Mutating a minibinder against a DUF4365 domain-containing protein

The target is a DUF4365 domain-containing protein: MEKYKWSLLTPLQIGKYAEFLVKMKFTLHGFDVYSAEIDDKGIDMIARKDDRTYYDIQIKSSRSLNYIFFSKSKFDIRDNLMAAIVLFFDDEEPHFYLIPSIAWTNGNALLVSRDYEGKKSEPEWGINLSNKNLHLLSEFEFEKILHTM

The starting minibinder is: MIEEKKELLEKLKEVKELAEKAKELKDSELTQKTVNYFFEVLPEYSPELVIEFSRRLNKKDDVLTQETLIKAIIDIAQDFIDEVEEEIEEEQ

Structure prediction before any mutation:
Amino acid sequence: MEKYKWSLLTPLQIGKYAEFLVKMKFTLHGFDVYSAEIDDKGIDMIARKDDRTYYDIQIKSSRSLNYIFFSKSKFDIRDNLMAAIVLFFDDEEPHFYLIPSIAWTNGNALLVSRDYEGKKSEPEWGINLSNKNLHLLSEFEFEKILHTM
Amino acid sequence: MIEEKKELLEKLKEVKELAEKAKELKDSELTQKTVNYFFEVLPEYSPELVIEFSRRLNKKDDVLTQETLIKAIIDIAQDFIDEVEEEIEEEQ
Repeated sequence: MEKYKWSLLTPLQIGKYAEFLVKMKFTLHGFDVYSAEIDDKGIDMIARKDDRTYYDIQIKSSRSLNYIFFSKSKFDIRDNLMAAIVLFFDDEEPHFYLIPSIAWTNGNALLVSRDYEGKKSEPEWGINLSNKNLHLLSEFEFEKILHTM
Repeated sequence: MIEEKKELLEKLKEVKELAEKAKELKDSELTQKTVNYFFEVLPEYSPELVIEFSRRLNKKDDVLTQETLIKAIIDIAQDFIDEVEEEIEEEQ
């Protein structure tokens, strides 16, 4: 049986699996995990470290190196907001990243802002994934960031 | 077909045994090993198993902790054991 054929899953299945995997990783690292009930604010889960420390987590996944974005109205940069990113490449285990939203305040080739001034499209915070920029994700490897939380 | 199901059954029983031990000992490292092993079993069976596990965990009450995760693994592993045993019986 072939492992990690992520391209065989539907987009809905991949998204649900990514959400589950992120929740599981936080749980295994000692966080209590709360699923967002009905939340049009874009928050997928809350990771509770202790009585006074909670993180809001938005989860995005992709099966390719493509542009990932968050509406600025639903991803308002703050100390306790994190983006969890799961990349699914065939024949590989999933790759996990955790990006503090404050990282967008010092944008670079990877972390971008698109405001669409004068147009109907909503402003976005973005992750400009490409072969050229992929190495910039290394500072946001899930375990590395999680240890600072 | 039967041979693959018997192999899966053996792995499900092993993961359930590991999970029960992790729960009894309240051992975080053994919990992590058990979860990792469970996810090695799931890809061999099918993506459908992963989806069903995810669905059942999403139906649990509000808070996921290591204790509720290991308990869920025990319950789901037992359900899959029962299902696979029935399938084997029906094919013989």

The structures and binding effects described here may be plausible, but all are computed predictions and none is measured.

Step 1 applies D62E+L64Y to the starting design, our first template, and brings a large predicted loss. In the binder's loop, L64 rests against target K23 and T27 and forms a backbone hydrogen bond with target V33, which D62 only brushes. The mutant cannot be placed reliably on the target. Tyrosine may be too bulky here, although the pair does not isolate it.

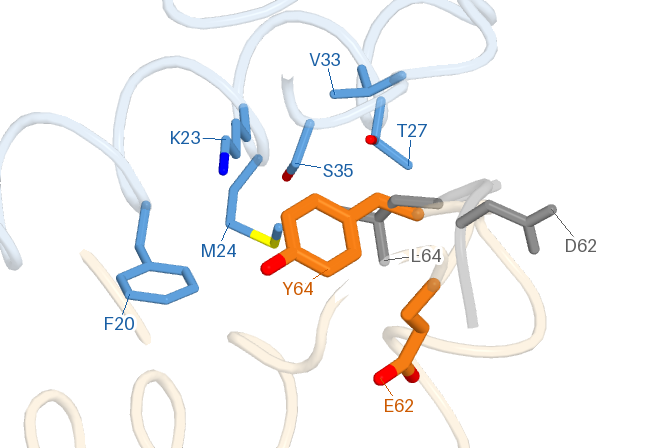
D62E+L64Y, with old side chains in gray, new ones in orange and target residues, including K23, T27 and V33, in blue. In every panel, a dashed line is a polar contact in that particular model; the text follows the consensus of the predictions, so the two can differ.

Step 2, V63H+L64F, is predicted to weaken binding. Binder V63 lies against target D32 and Y34, so both mutations alter the loop where it meets a target strand. No dependable complex emerges, and either could be responsible.

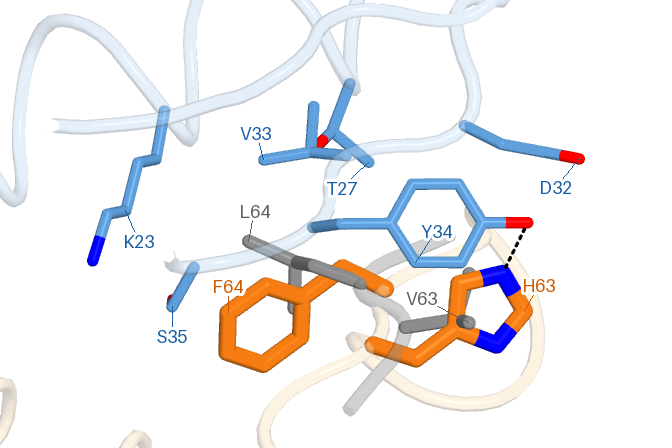
V63H+L64F beside target K23, T27, D32, V33 and Y34.

In step 3, Q66Y, predicted affinity falls. Q66, on binder helix 4, touches target T27 and L28 and hydrogen bonds to their backbone. Losing its amide may matter in this template, but the model leaves the tyrosine's contacts uncertain.

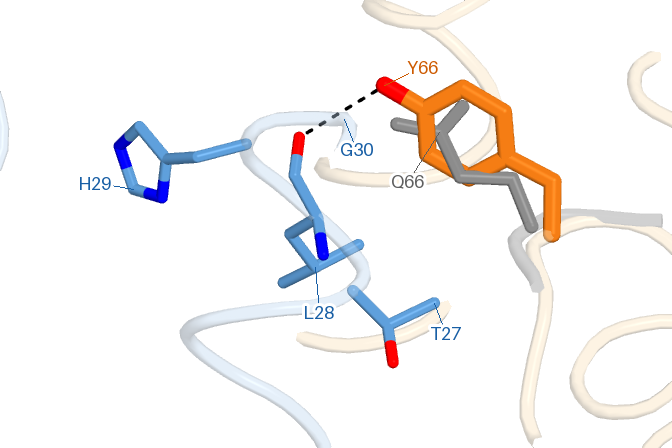
Q66Y with target T27, L28, H29 and G30.

Step 4 tries E44D+L64F and gives a predicted loss. The binding geometry is again unresolved. Since E44 on binder helix 2 merely grazes target M1, replacing the well-packed L64 is the likelier cause.

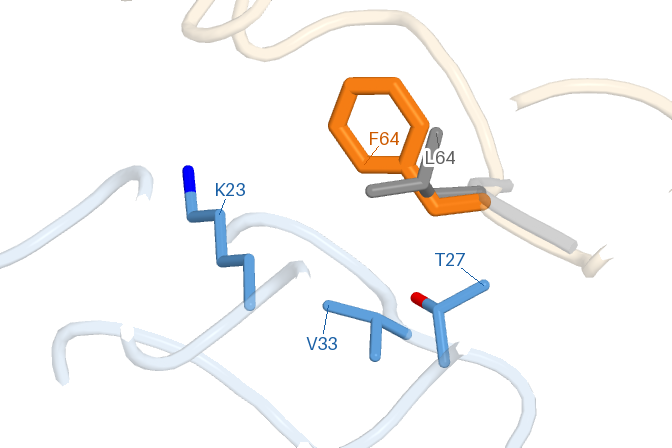
L64F near target K23, T27 and V33.

Step 5 makes L64V alone, which is predicted to diminish binding. There is no reliable structure to inspect, but the shorter, beta-branched valine may fail to reach target K23 and T27. With larger and smaller replacements both faring poorly, the site seems to prefer leucine's shape.

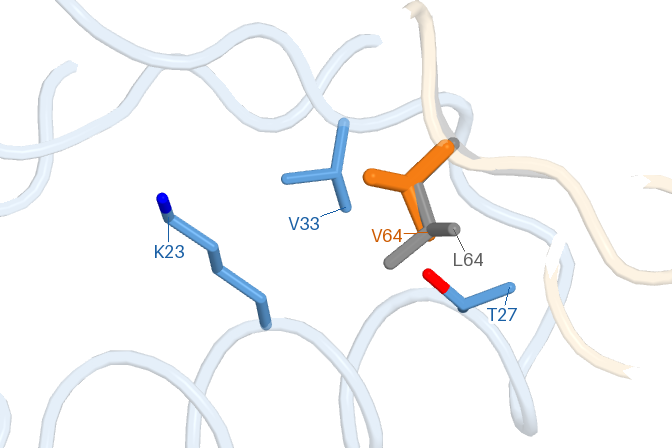
L64V and target K23, T27 and V33.

With Y45F+L57N in step 6, predicted affinity falls. Binder Y45 hardly meets target M1, whereas L57 on helix 3 leans on target F20. The mutant's placement is uncertain, but a small polar asparagine is plausibly a poor partner for that ring.

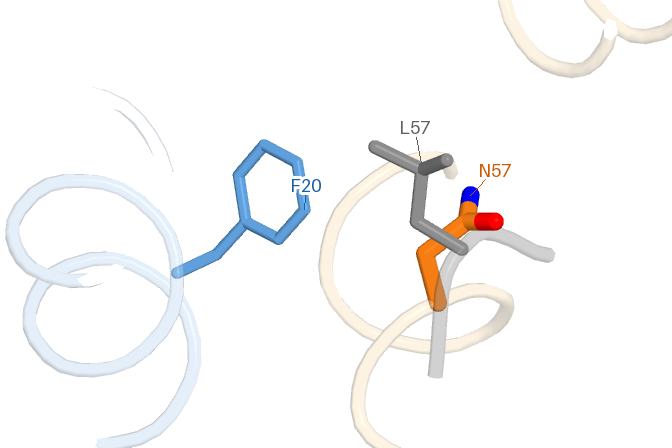
L57N next to target F20.

Step 7, L57K, is predicted to weaken binding. It also yields no trustworthy complex, but it does isolate binder position 57. Together with the asparagine result, it suggests that target F20 prefers a nonpolar neighbor.

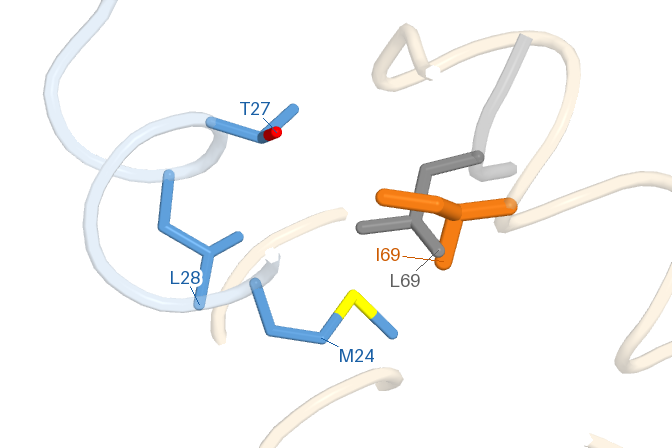
L57K alongside target F20.

Step 8 introduces S28D+L69I, and predicted affinity falls sharply. L69 on binder helix 4 sits against target T27 and L28, while binder S28 only skims target L28. Isoleucine's earlier branch may spoil the fit, or aspartate may be unwelcome near a leucine. With two mutations and no settled structure, the cause stays open.

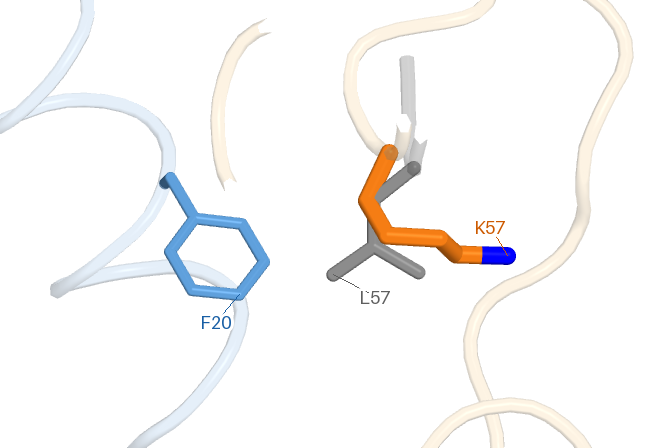
L69I with target M24, T27 and L28.

Step 9, V50A+Q66R, leaves predicted binding about unchanged. Alanine keeps valine's contact with target Y17. Arginine retains the hydrogen bond to the backbone of target L28 but gives up glutamine's other contacts, while binder I51 picks up target L9. These changes may offset one another, and the starting design remains the template.

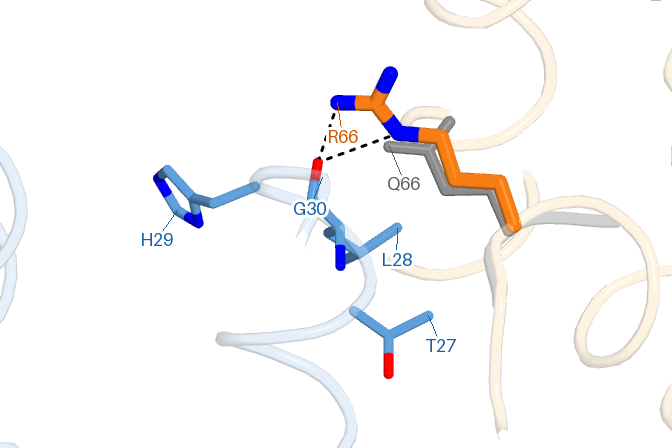
Q66R near target T27, L28, H29 and G30.

Step 10, F39V+E44N, is predicted to strengthen binding. On binder helix 2, F39 lies against target F20 and M24, whereas V39 meets target L21 and hydrogen bonds through its backbone to target Y17. N44 remains peripheral. Elsewhere, binder N58 gains a hydrogen bond to target K23, and binder L64 and L69 reach target V33 and M24, respectively. Removing the bulky ring may let the surfaces settle together, though neither mutation is tested alone. Both enter the template.

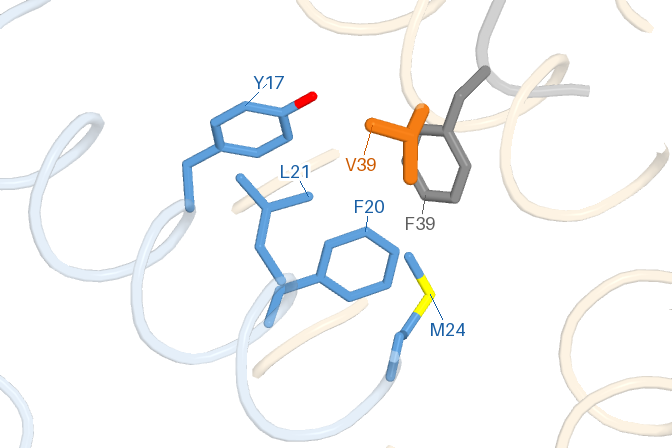
F39V among target Y17, F20, L21 and M24.

Step 11 tests D62N+L69H, with a large predicted loss. In the template, L69 covers target M24 and T27, and D62 has little contact. The mutant finds no convincing position on the target. Histidine, like isoleucine before it, may not reproduce leucine's fit, although each came with a second mutation.

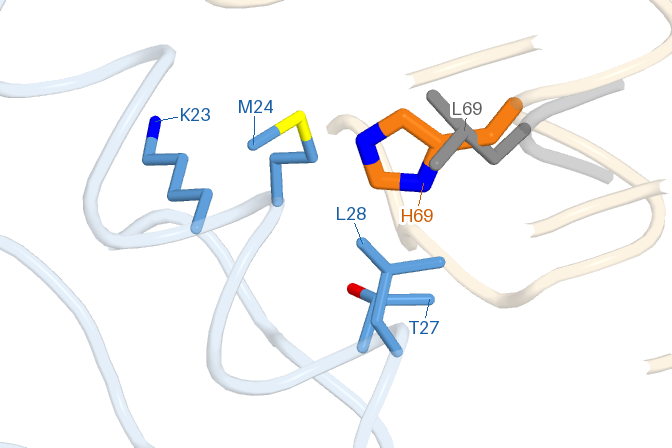
L69H beside target K23, M24, T27 and L28.

In step 12, P43L, predicted affinity rises. Proline on binder helix 2 touches target Y17, and leucine keeps that contact while extending to target W6. Binder Q32 adds a hydrogen bond to the backbone of target L28, and binder T65 meets target D32, although V35, V39 and L57 of the binder lose some packing. A longer nonpolar side chain probably suits this aromatic patch, and removing proline may also steady the helix. P43L is carried forward.

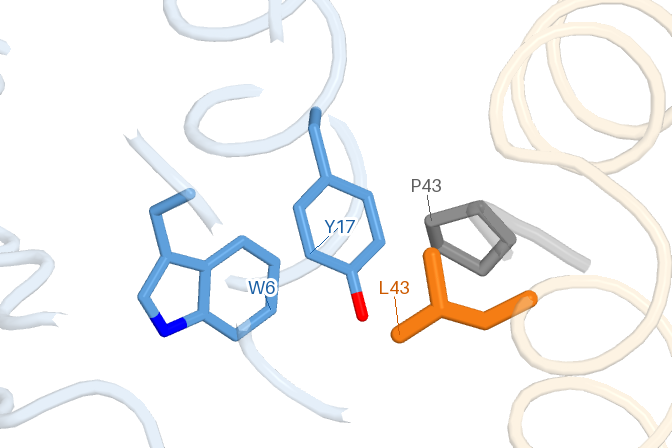
P43L with target W6 and Y17.

Step 13, V63Q+Q66F, is predicted to weaken binding greatly. Q63 keeps target Y34 but loses target D32, and F66 rests on target L28 without glutamine's hydrogen bond. The binder shifts, bringing its S28 and T31 onto target L28 in place of Q32 and V35, and taking its V39 off target F20. The loss cannot be assigned to either mutation alone.

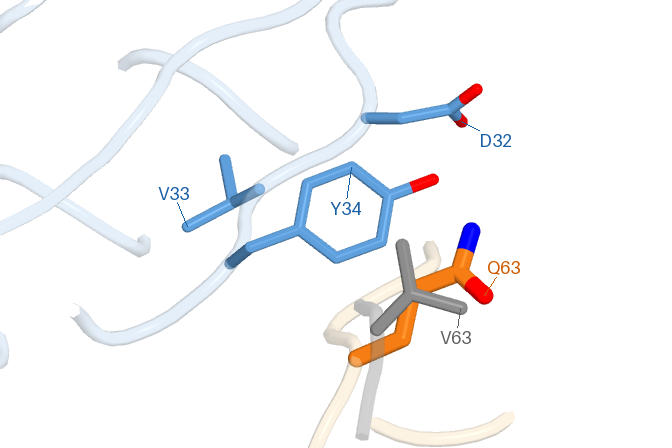
V63Q by target D32, V33 and Y34.

Step 14 makes L64Y by itself, and predicted affinity falls steeply. The backbone hydrogen bond with target V33 survives, but packing against target T27 disappears, and binder V63 and T65 both leave target D32. Backbone pairing is apparently not enough: leucine's side chain seems to seat the whole loop.

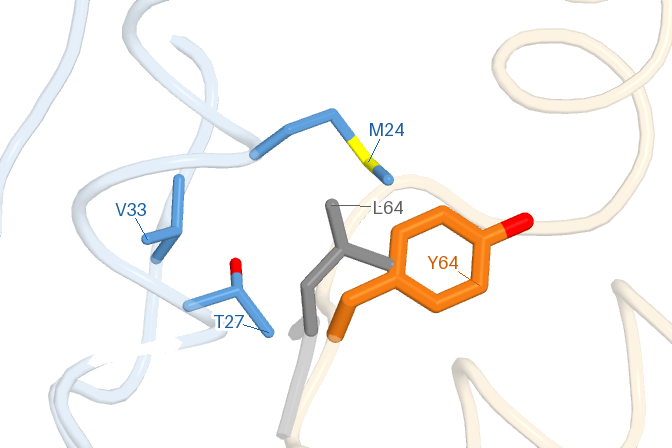
L64Y near target M24, T27 and V33.

Step 15, V50M+V63K, brings a large predicted loss. Methionine keeps valine's contacts with target Y17 and F20. K63 forms a salt bridge with target D32 but also approaches the positive target R48, while binder D61 nears the similarly negative target E37. Binder Q32, V39 and P47 lose contacts too. Repulsion may outweigh the salt bridge, a reason to inspect every charge around a site.

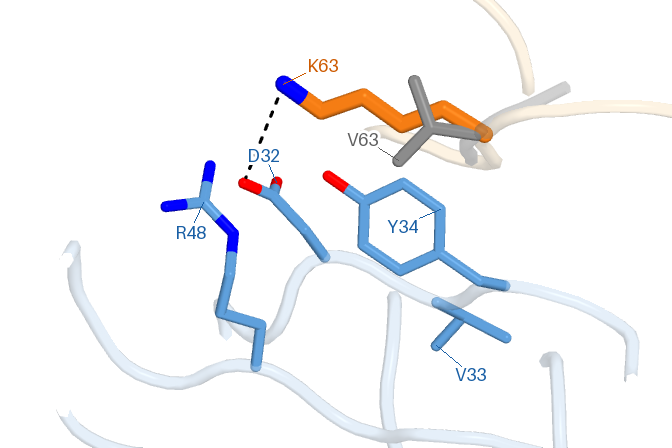
V63K with target D32, Y34 and R48.

Step 16, Q66Y+E67K, is predicted to boost binding. Y66 lies on target L28, giving up glutamine's hydrogen bond and its contact with target T27. The binder shifts so that its S28 and T31 also meet target L28, with S28 bonding to the backbone, while its Q32, V35 and V39 shed contacts. Binder position 67 has no lasting target contact before or after. The contacts do not readily explain the gain, since step 13 shows a similar shift. Q66Y alone was a predicted loss in step 3, so the changed template or K67 may make the difference. Both mutations are kept.

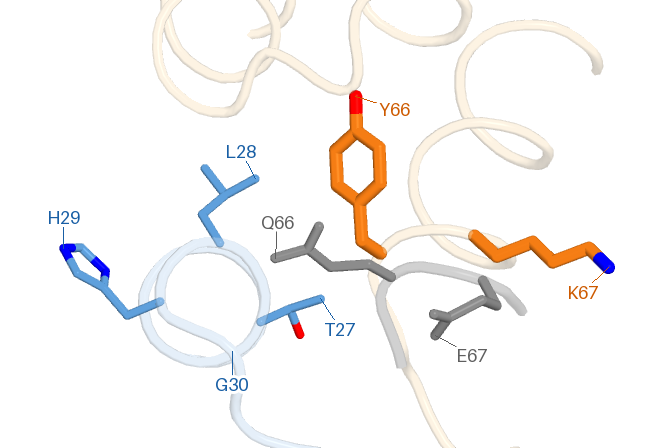
Q66Y+E67K shown with target T27, L28, H29 and G30.

Step 17, I51V, gives a predicted gain and updates the template. On binder helix 3, both isoleucine and the slightly smaller valine touch target Q13. The contacts offer no explanation for the improvement.

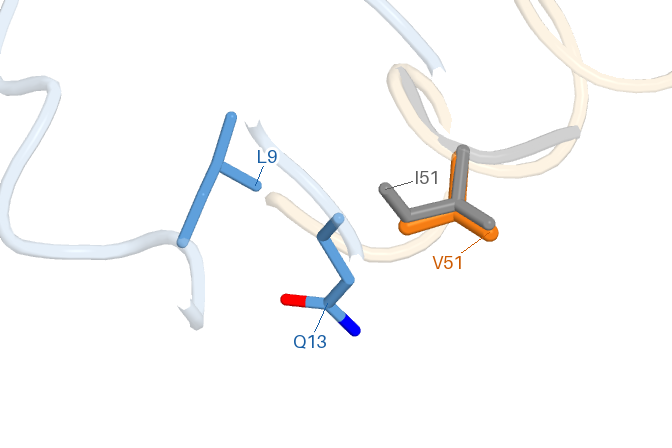
I51V beside target L9 and Q13.

With Q32A+L57M in step 18, predicted affinity rises. Binder position 32 stays at the fringe of target M24 and L28, methionine preserves the contact with target F20, and binder L43 adds target K5 and L8. Unlike asparagine and lysine, methionine keeps position 57 nonpolar, which plausibly suits the ring, though the gain belongs to the pair. Both join the template.

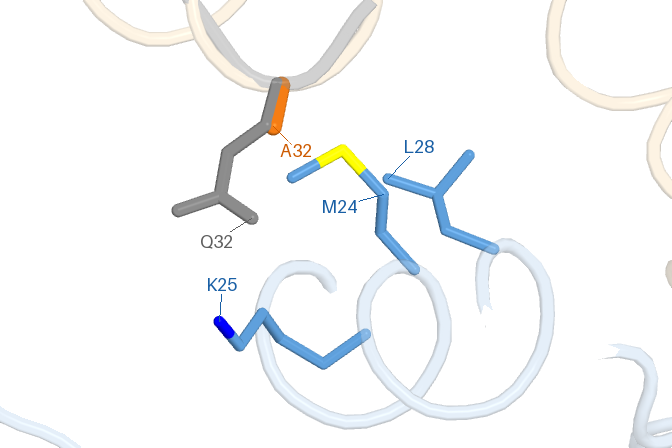
Q32A near target M24, K25 and L28.

The best design carries Q32A+F39V+P43L+E44N+I51V+L57M+Q66Y+E67K. It has a confidently modelled interface and a large predicted gain over the start.

Its sequence is: MIEEKKELLEKLKEVKELAEKAKELKDSELTAKTVNYFVEVLLNYSPELVVEFSRRMNKKDDVLTYKTLIKAIIDIAQDFIDEVEEEIEEEQ

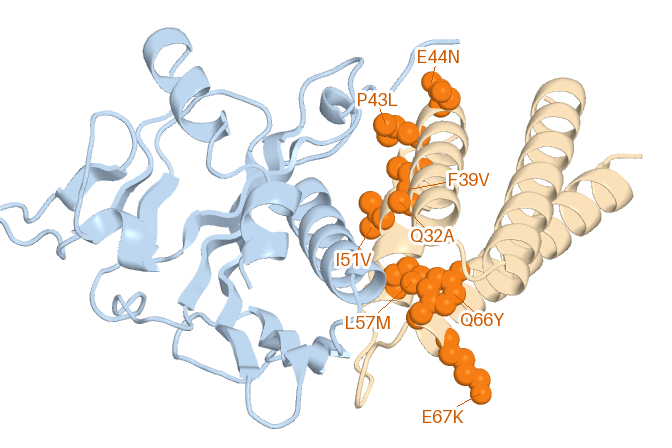
The whole final complex, with the target in pale blue, the binder in pale orange and side chains that differ from the start as orange spheres.

Against this target, the predictions favor mostly nonpolar cover for the helical face formed by target Y17, F20, M24, T27 and L28. Binder V35, V39, F53, M57 and L69 supply it, with S28, T31 and Y66 gathered around target L28. Leucine at binder position 43 extends the interface to the target's N-terminal region around W6, and binder N36, N44 and N58 add hydrogen bonds. In the binder loop, the clearest preference is for leucine at 64, which combines side-chain packing with backbone pairing to target V33. Valine at 63 and leucine at 69 also look worth keeping, though that evidence comes from paired mutations.

The predictions argue against aromatic or shortened side chains at binder position 64, polar ones at 57 and probably 63, and new charges placed near like charges. More bulk is not always helpful, as the valines at binder positions 39 and 51 suggest. Tyrosine at binder position 66 is favored only in the later template together with K67, so it should be judged in that context.